Client: The target is an amphi-Trp domain-containing protein from Balneolaceae.

Target sequence: MSDKKDIYRLEEEQSLEQIADYFEKLASDLRNGHITFGDGTSIKLPETLTLDIDVDEKHKEDIISTNAEFELKWVEEK

Starting minibinder: MKKKRREYTLTIRAELIAPEDGGDALLEITVTLKTDDSTQRHTFRSPVPPGSRGRRAAAEVLRLMASVAGLLGNDLFLELFLRRLQ

Backbone model:
């Protein structure tokens, strides 16, 4: 068994429409009780999840950065 | 091994970077799935052109992101994002 963590990172420019399509699929997956991630992995969700939400706004010279973060946590027993 | 448990954290982060003078904004979405063994991260970036078409398209994305939170009972963050697209 490997003790190393695998890190997979992908950065893409996409249209707003493509990002909207992604979120529509994510919402549908959540309603159906699973998530399919980019490498084709399908993960089943428990009936109850922990959701944390953080929203903040940072003002820098000439720029406003608004951030929203959702964090869903769960545990799966094998 | 103790109990056979896998912990999962799915993080979705949206950042809207907007100049105060109303120029082009950048929408960055980062989706991270973290398990005990691995981390997968996808970052999507899209410029948001000025004007009503760009604003409407970005608002649609943020409304869809908010619908994910709304399934879990939180609708307030959408208003903050929409104010910045004005």
């Amino acid at each position: 068994m490997s003790d190393k963590k695998d890190i997979y990172r992908l950065e893409e420019e996409q249209s707003l429409e493509q990002i909207a399509d992604y979120f529509e699929k994510l919402a549908s997956d959540l309603r159906n009780g699973h998530i399919t991630f980019g490498d084709g992995t399908s993960i089943k969700l428990p009936e109850t999840l922990t959701l944390d939400i953080d929203v903040d706004e940072k003002h820098k010279e000439d720029i406003i950065s608004t951030n929203a973060e959702f964090e869903l946590k769960w545990v799966e027993e094998k | 091994m103790k109990k056979k448990r896998r912990e999962y954290t799915l993080t979705i982060r949206a950042e809207l970077i907007a100049p105060e003078d109303g120029g082009d904004a950048l929408l960055e979405i980062t989706v991270t799935l973290k398990t005990d063994d691995s981390t997968q991260r996808h970052t999507f970036r899209s410029p948001v052109p000025p004007g009503s078409r760009g604003r409407r398209a970005a608002a649609e994305v943020l409304r869809l992101m908010a619908s994910v939170a709304g399934l879990l009972g939180n609708d307030l963050f959408l208003e903050l994002f929409l104010r910045r697209l004005q």

Consultant: All structures and outcomes here are computed predictions, not measurements.

Client: The first mutant has Y8R, A18V and Q40R. Binder Y8 touches target I43, W74 and E76, A18 pairs backbones with target I64, and Q40 meets target Y8 and F37. What happens?

Consultant: It is predicted to bind more tightly and becomes the parent. R8 forms a salt bridge with target E76 and R40 with target D39, while V18 keeps the pairing. Charge complementarity probably helps, though no mutation is isolated.

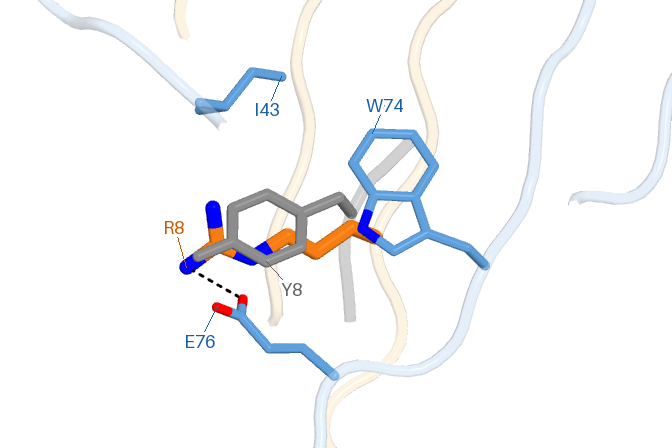
Y8R beside target I43, W74 and E76, with the old side chain gray, the new one orange and target residues blue. These views use one predicted model apiece and draw its polar contacts as dashes; the text follows the consensus of the predictions, so the two can differ.

Client: What about I17Q, E20L, S46V and V68Y? I17 touches target I63, E20 target D62 and I63, and V68 target L26 and A27. S46 hydrogen-bonds to the target backbone at Q14 and L16.

Consultant: The modelled interaction gets weaker, so the parent stays. Y68 reaches target L30 and L72, but V46 cannot make serine's hydrogen bonds. That loss, or tyrosine's bulk, may be responsible.

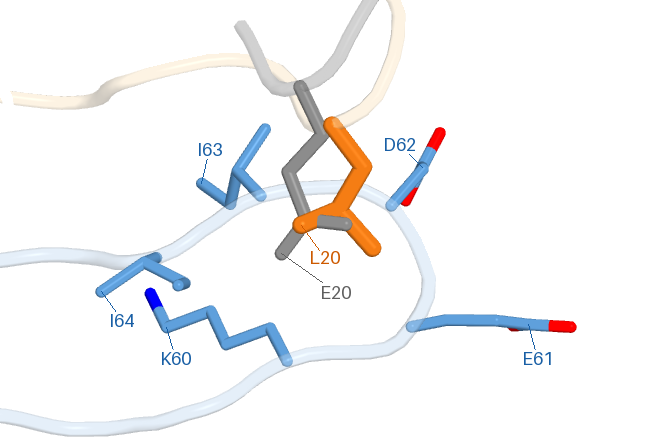
E20L beside target K60 through I64.

Client: And R6E with M65F? R6 pairs backbones with target E76, and M65 lies against target F23, A68 and F70.

Consultant: Predicted binding is about the same, and neither is kept. E6 adds a salt bridge to target K78, perhaps too exposed at the chain's end to matter. F65 keeps methionine's partners.

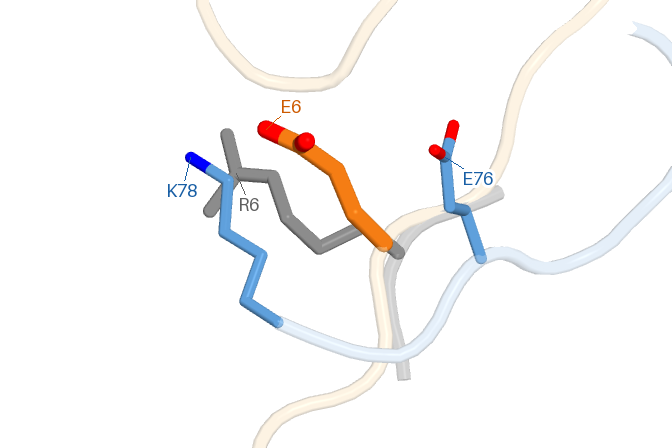
R6E with target E76 and K78.

Client: How do I12L, T39V and H42V fare? I12 touches target F23, T39 pairs with target D6 and Y8, and H42 contacts target L10 and E12.

Consultant: The modelled interaction holds level, leaving the parent unchanged. L12 shifts onto target F70, V39 reaches target K5, and V42 loses the hydrogen bond to target E12. Backbone pairing survives, which may explain the tolerance.

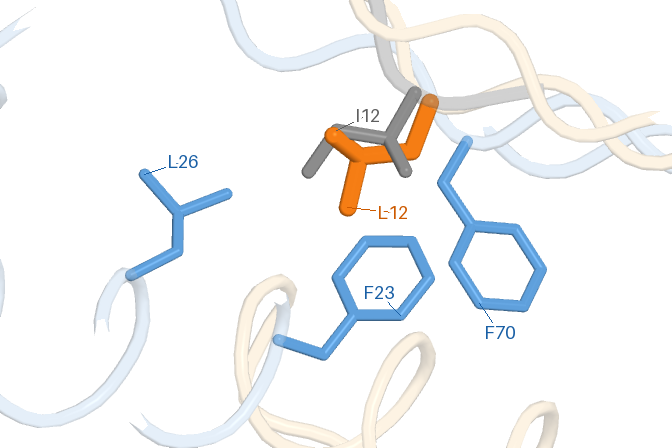
I12L among target F23, L26 and F70.

Client: What of F44L with V68A? F44 rests on target Q14, I19 and Y22, and V68 on target L26 and A27.

Consultant: Little change is predicted, so the parent stands. Both smaller residues keep those partners, suggesting that neither site needs the bulk.

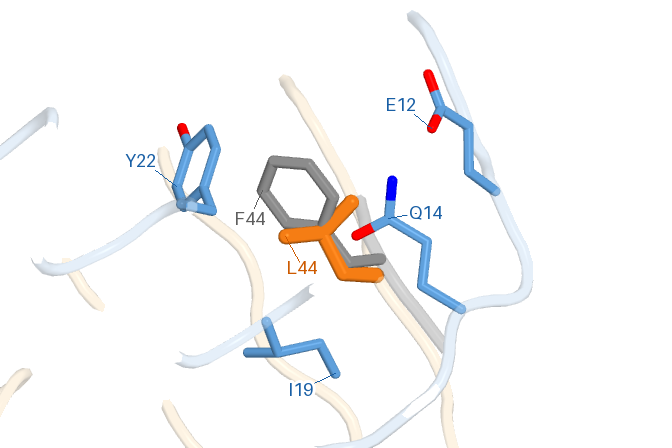
F44L near target Q14, I19 and Y22.

Client: And V61L with F81Y? V61 sits among target L16, I19, A20 and F23, while F81 covers target T66, N67 and A68.

Consultant: This pair is predicted to destabilize the complex greatly and is dropped. L61 loses target L16, as does binder L27. Y81 hydrogen-bonds to the backbone of target A68 but loses N67. Leucine may crowd a snug site, or the hydroxyl may be costly to bury; the contacts cannot say which.

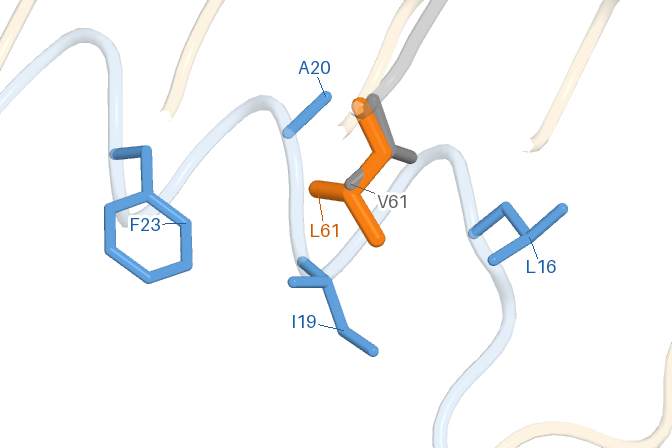
V61L among target L16, I19, A20 and F23.

Client: What about R8F with L80V? R8 contacts target W74 and bridges to E76, while L80 only grazes target T66.

Consultant: Predicted binding hardly moves, and the parent remains. F8 gives up the salt bridge and gains target I43, plausibly an even trade. V80 stays peripheral.

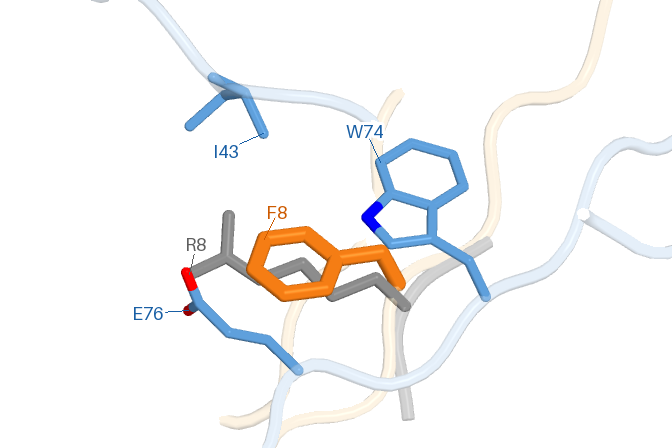
R8F beside target I43, W74 and E76.

Client: How about E15Y, T32K, P49I and L72P? E15 hydrogen-bonds to target S65, and binder L72 touches target L51 and L72. T32 and P49 have no lasting target contact.

Consultant: They are predicted to diminish binding and are discarded. Y15 lies against target S65 and N67 without the hydrogen bond, and P72 loses its hold on the target. Either loss could matter, and proline may also distort the loop.

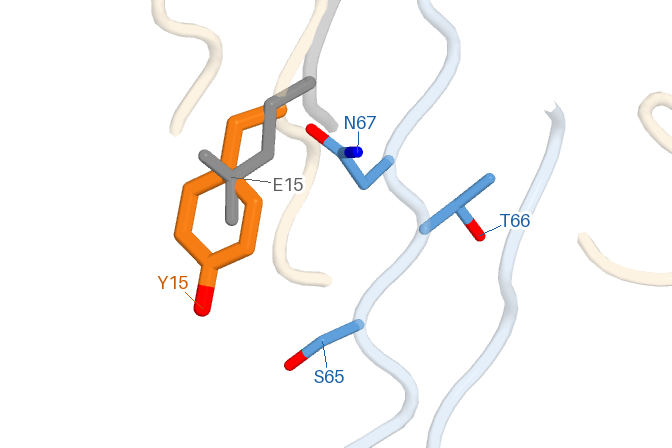
E15Y alongside target S65, T66 and N67.

Client: And R8F with V31I, A69Y and R84Q? R8 bridges to target E76 and R84 to target E57. V31 touches target Y22 and F37, and A69 target F70.

Consultant: This mutant is predicted to bind more weakly, so the parent stays. Q84 replaces its salt bridge with hydrogen bonds, and Y69 extends to target L51 and L72. Since F8 is tolerated in another mutant and I31 keeps its partners, lost charge at 84 or crowding at 69 seems likelier.

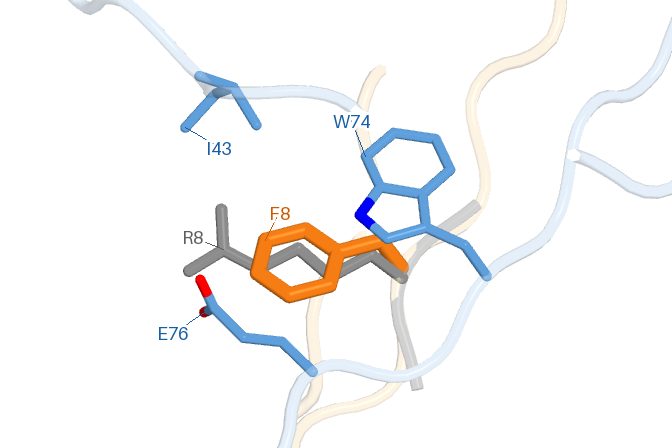
R8F with target I43, W74 and E76.

Client: What do I29T and F44R do? I29 touches target F23, and F44 target Q14, I19 and Y22.

Consultant: The modelled interaction gets stronger, and both carry forward. Each keeps its partners, while binder V31 and L64 gain contact with target F23. Repacking there may help, but the contacts offer no clear explanation.

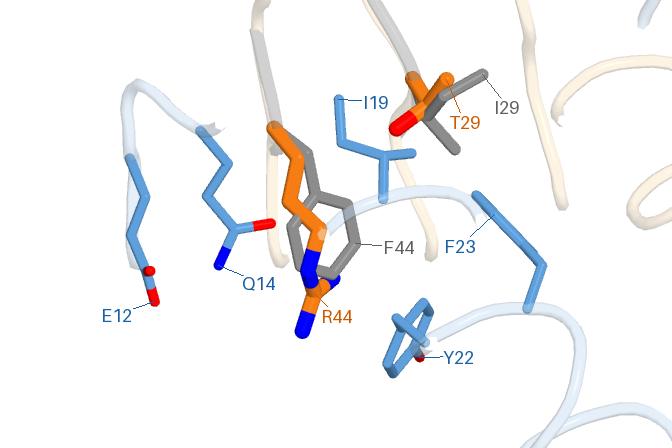
F44R and I29T near target Q14, I19, Y22 and F23.

Client: And T43V, S67E and R84Y? T43 touches target E11, S67 skims target A27 and R31, and R84 bridges to target E57 and touches I64.

Consultant: These are predicted to destabilize the complex, and none is kept. V43 preserves its contacts, but neither E67 nor Y84 engages the target steadily. Losing arginine's interactions is the likeliest cause.

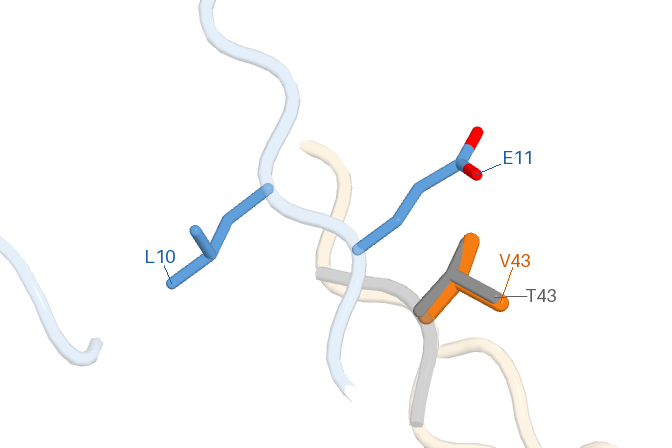
T43V beside target L10 and E11.

Client: What about R8Y, T43I, E60R and V68A? R8 bridges to target E76, T43 touches target E11, E60 grazes target A20, and V68 meets target L26, A27 and L30.

Consultant: Together they are predicted to boost binding, giving a new parent. R60 forms salt bridges with target D21 and E24. Y8 regains target I43 and hydrogen-bonds to E76, binder I43 keeps its contacts, and A68 loses target L30. Reversing the charge beside an acidic patch is an attractive explanation, though it is not isolated.

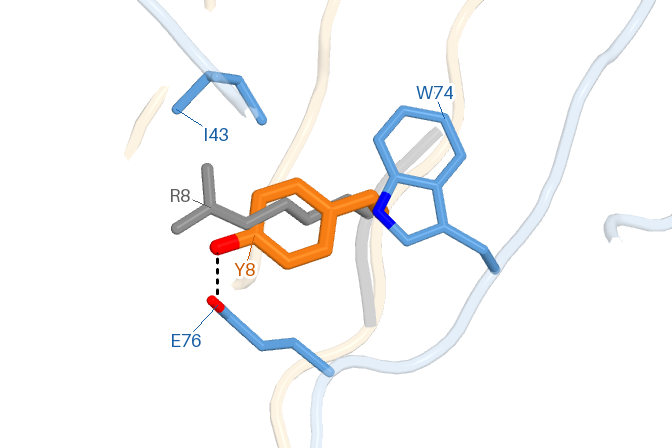
R8Y against target I43, W74 and E76.

Client: And T39V with P47E? T39 pairs backbones with target D6 and Y8, and P47 brushes target L16.

Consultant: The prediction is essentially unchanged, as are the contacts, and the parent stays. Backbone pairing presumably works as well with valine as with threonine.

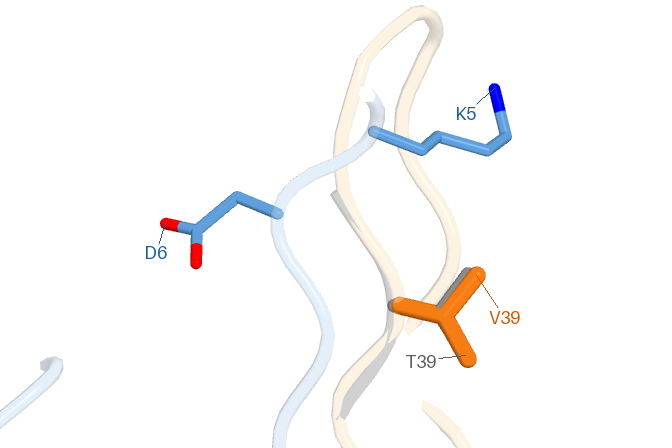
T39V near target K5 and D6.

Client: How do A66V and R84K fare? A66 grazes target F70, while R84 bridges to target E57 and touches I64.

Consultant: Modelled binding is similar, so neither is adopted. V66 remains marginal, and K84 loses target I64 but keeps the salt bridge. Alongside the glutamine and tyrosine mutants, this suggests that positive charge matters at 84.

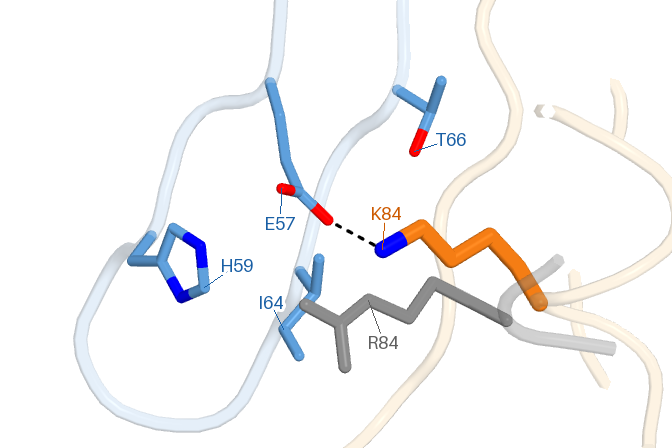
R84K with target E57, H59, I64 and T66.

Client: What of A14L, A57I and A66V? A14 pairs backbones with target A68, A57 touches target L16, and A66 skims target F70.

Consultant: The mutant is predicted to bind more weakly and is set aside. L14 reaches target F23, but binder V31 loses that residue and binder I12 loses its packing against target F70. With A66V tolerated before, bulk at 14 or 57 probably disturbs the fit.

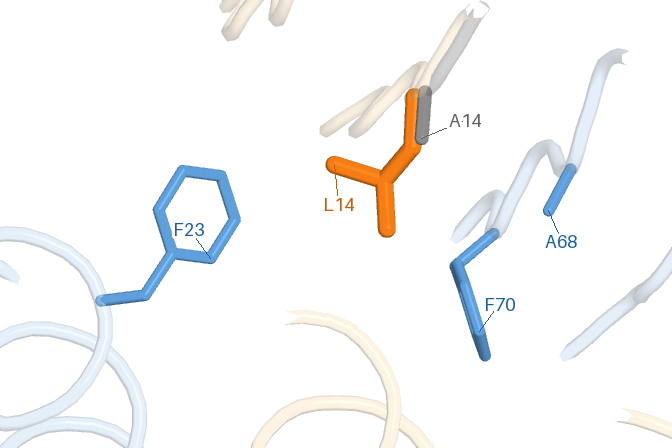
A14L among target F23, A68 and F70.

Client: And R6M, E20Y, R40K and L71K? R6 and E20 pair backbones with target E76 and D62, respectively. R40 bridges to target D6 and D39, and L71 touches target L51, I53 and F70.

Consultant: No real change is predicted, and the parent stands. Both pairings persist, K40 still bridges to target D39, and K71 retains only target I53. Lysine seems an adequate substitute at 40.

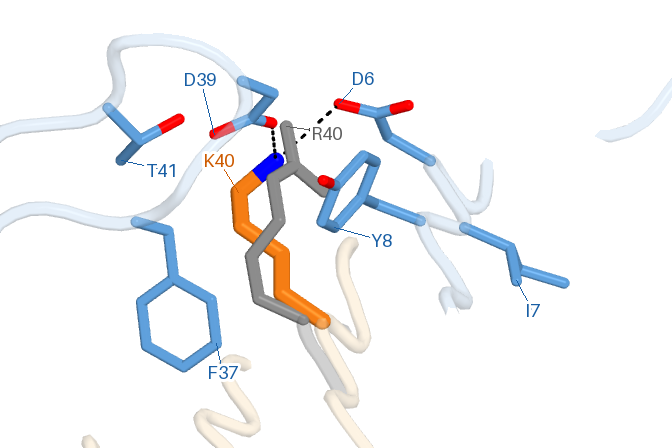
R40K near target D6, Y8, F37, D39 and T41.

Client: What about R40E, R44F and L64K? R40 bridges to target D6 and D39, R44 hydrogen-bonds to target Q14, and L64 lies on target A20, F23 and E24.

Consultant: The modelled interaction gets weaker, so these are dropped. E40 loses the salt bridges, F44 trades its hydrogen bond for wider packing, and K64 loses target A20. An acid facing aspartates is a likely penalty, though the other mutations may contribute.

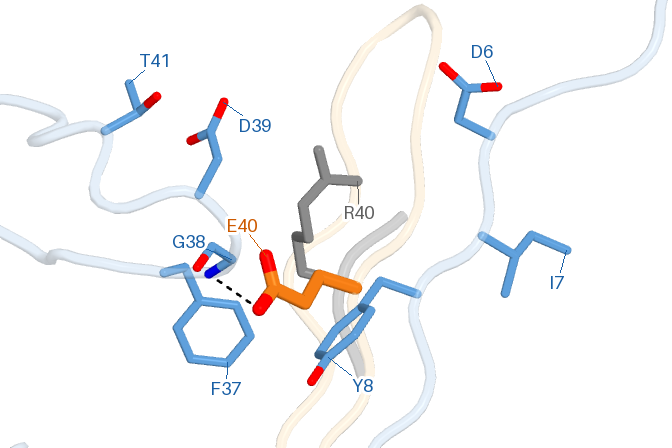
R40E beside target D6, Y8, F37, G38 and D39.

Client: And T29A, P47E and S67D? T29 touches target F23, P47 grazes target L16, and S67 brushes target A27 and R31.

Consultant: Predicted binding stays level, and the parent is retained. A29 still reaches target F23, and D67 bridges to target R31. Packing lost elsewhere may offset that gain.

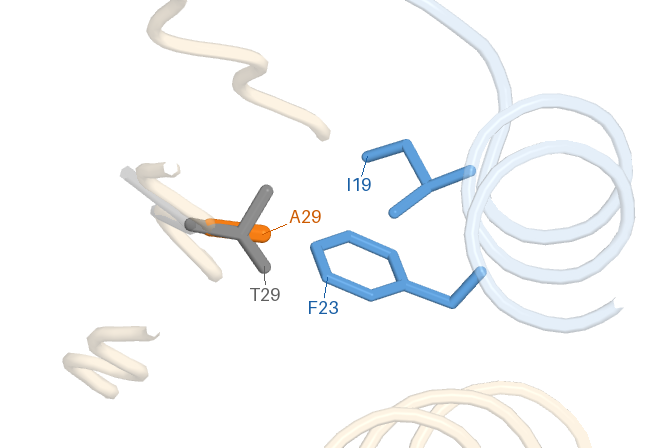
T29A near target I19 and F23.

Client: How about R6T with L71V? R6 pairs backbones with target E76, and L71 touches target L51, I53 and F70.

Consultant: They are predicted to stabilize the complex, and both are kept. T6 maintains the pairing, while V71 touches only target F70. The contacts do not explain the gain, although threonine's preference for strands might contribute.

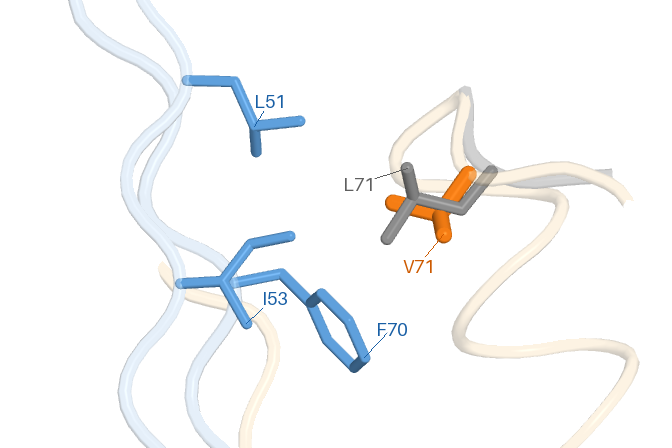
L71V with target L51, I53 and F70.

Client: Which design comes out best overall?

Consultant: That last mutant, which is predicted to bind far more tightly than the start. It carries R6T, A18V, I29T, Q40R, T43I, F44R, E60R, V68A and L71V, with tyrosine restored at 8.

Final sequence: MKKKRTEYTLTIRAELIVPEDGGDALLETTVTLKTDDSTRRHIRRSPVPPGSRGRRAAARVLRLMASAAGVLGNDLFLELFLRRLQ

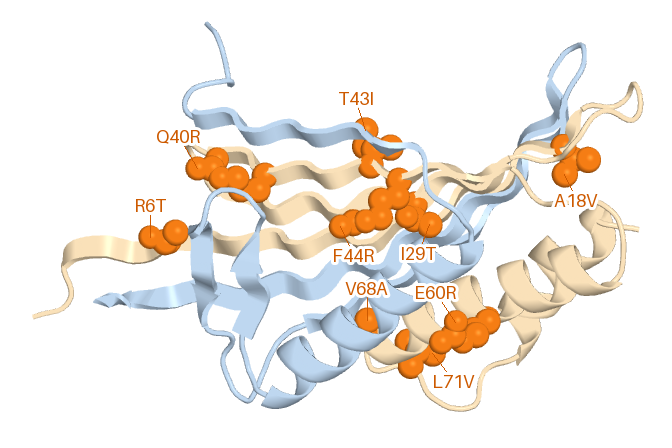
The final complex, with the target pale blue, the binder pale orange and side chains that differ from the start as orange spheres.

Client: So what does this target want from a binder?

Consultant: The predictions favor backbone pairing along two target strands: binder residues 4 to 20 against target K78 to D62, and 37 to 46 against target D6 to Q14. Between them, binder L10, I12, V31, L33, V61, L64, M65 and F77 cover a hydrophobic surface that includes target F23, F37 and F70.

Around it, they favor positive side chains facing acids: binder 40 by target D6 and D39, 60 by target D21 and E24, and 84 by target E57. Position 8 accepts an aromatic residue or arginine, and alanine suffices at 68.

They argue against extra bulk at binder 14, 57, 68 and 69, an acid at 40, proline at 72, losing the hydrogen bonds of E15 or S46, and above all V61L combined with F81Y. Because every mutant combines mutations, these preferences for individual positions remain inferences.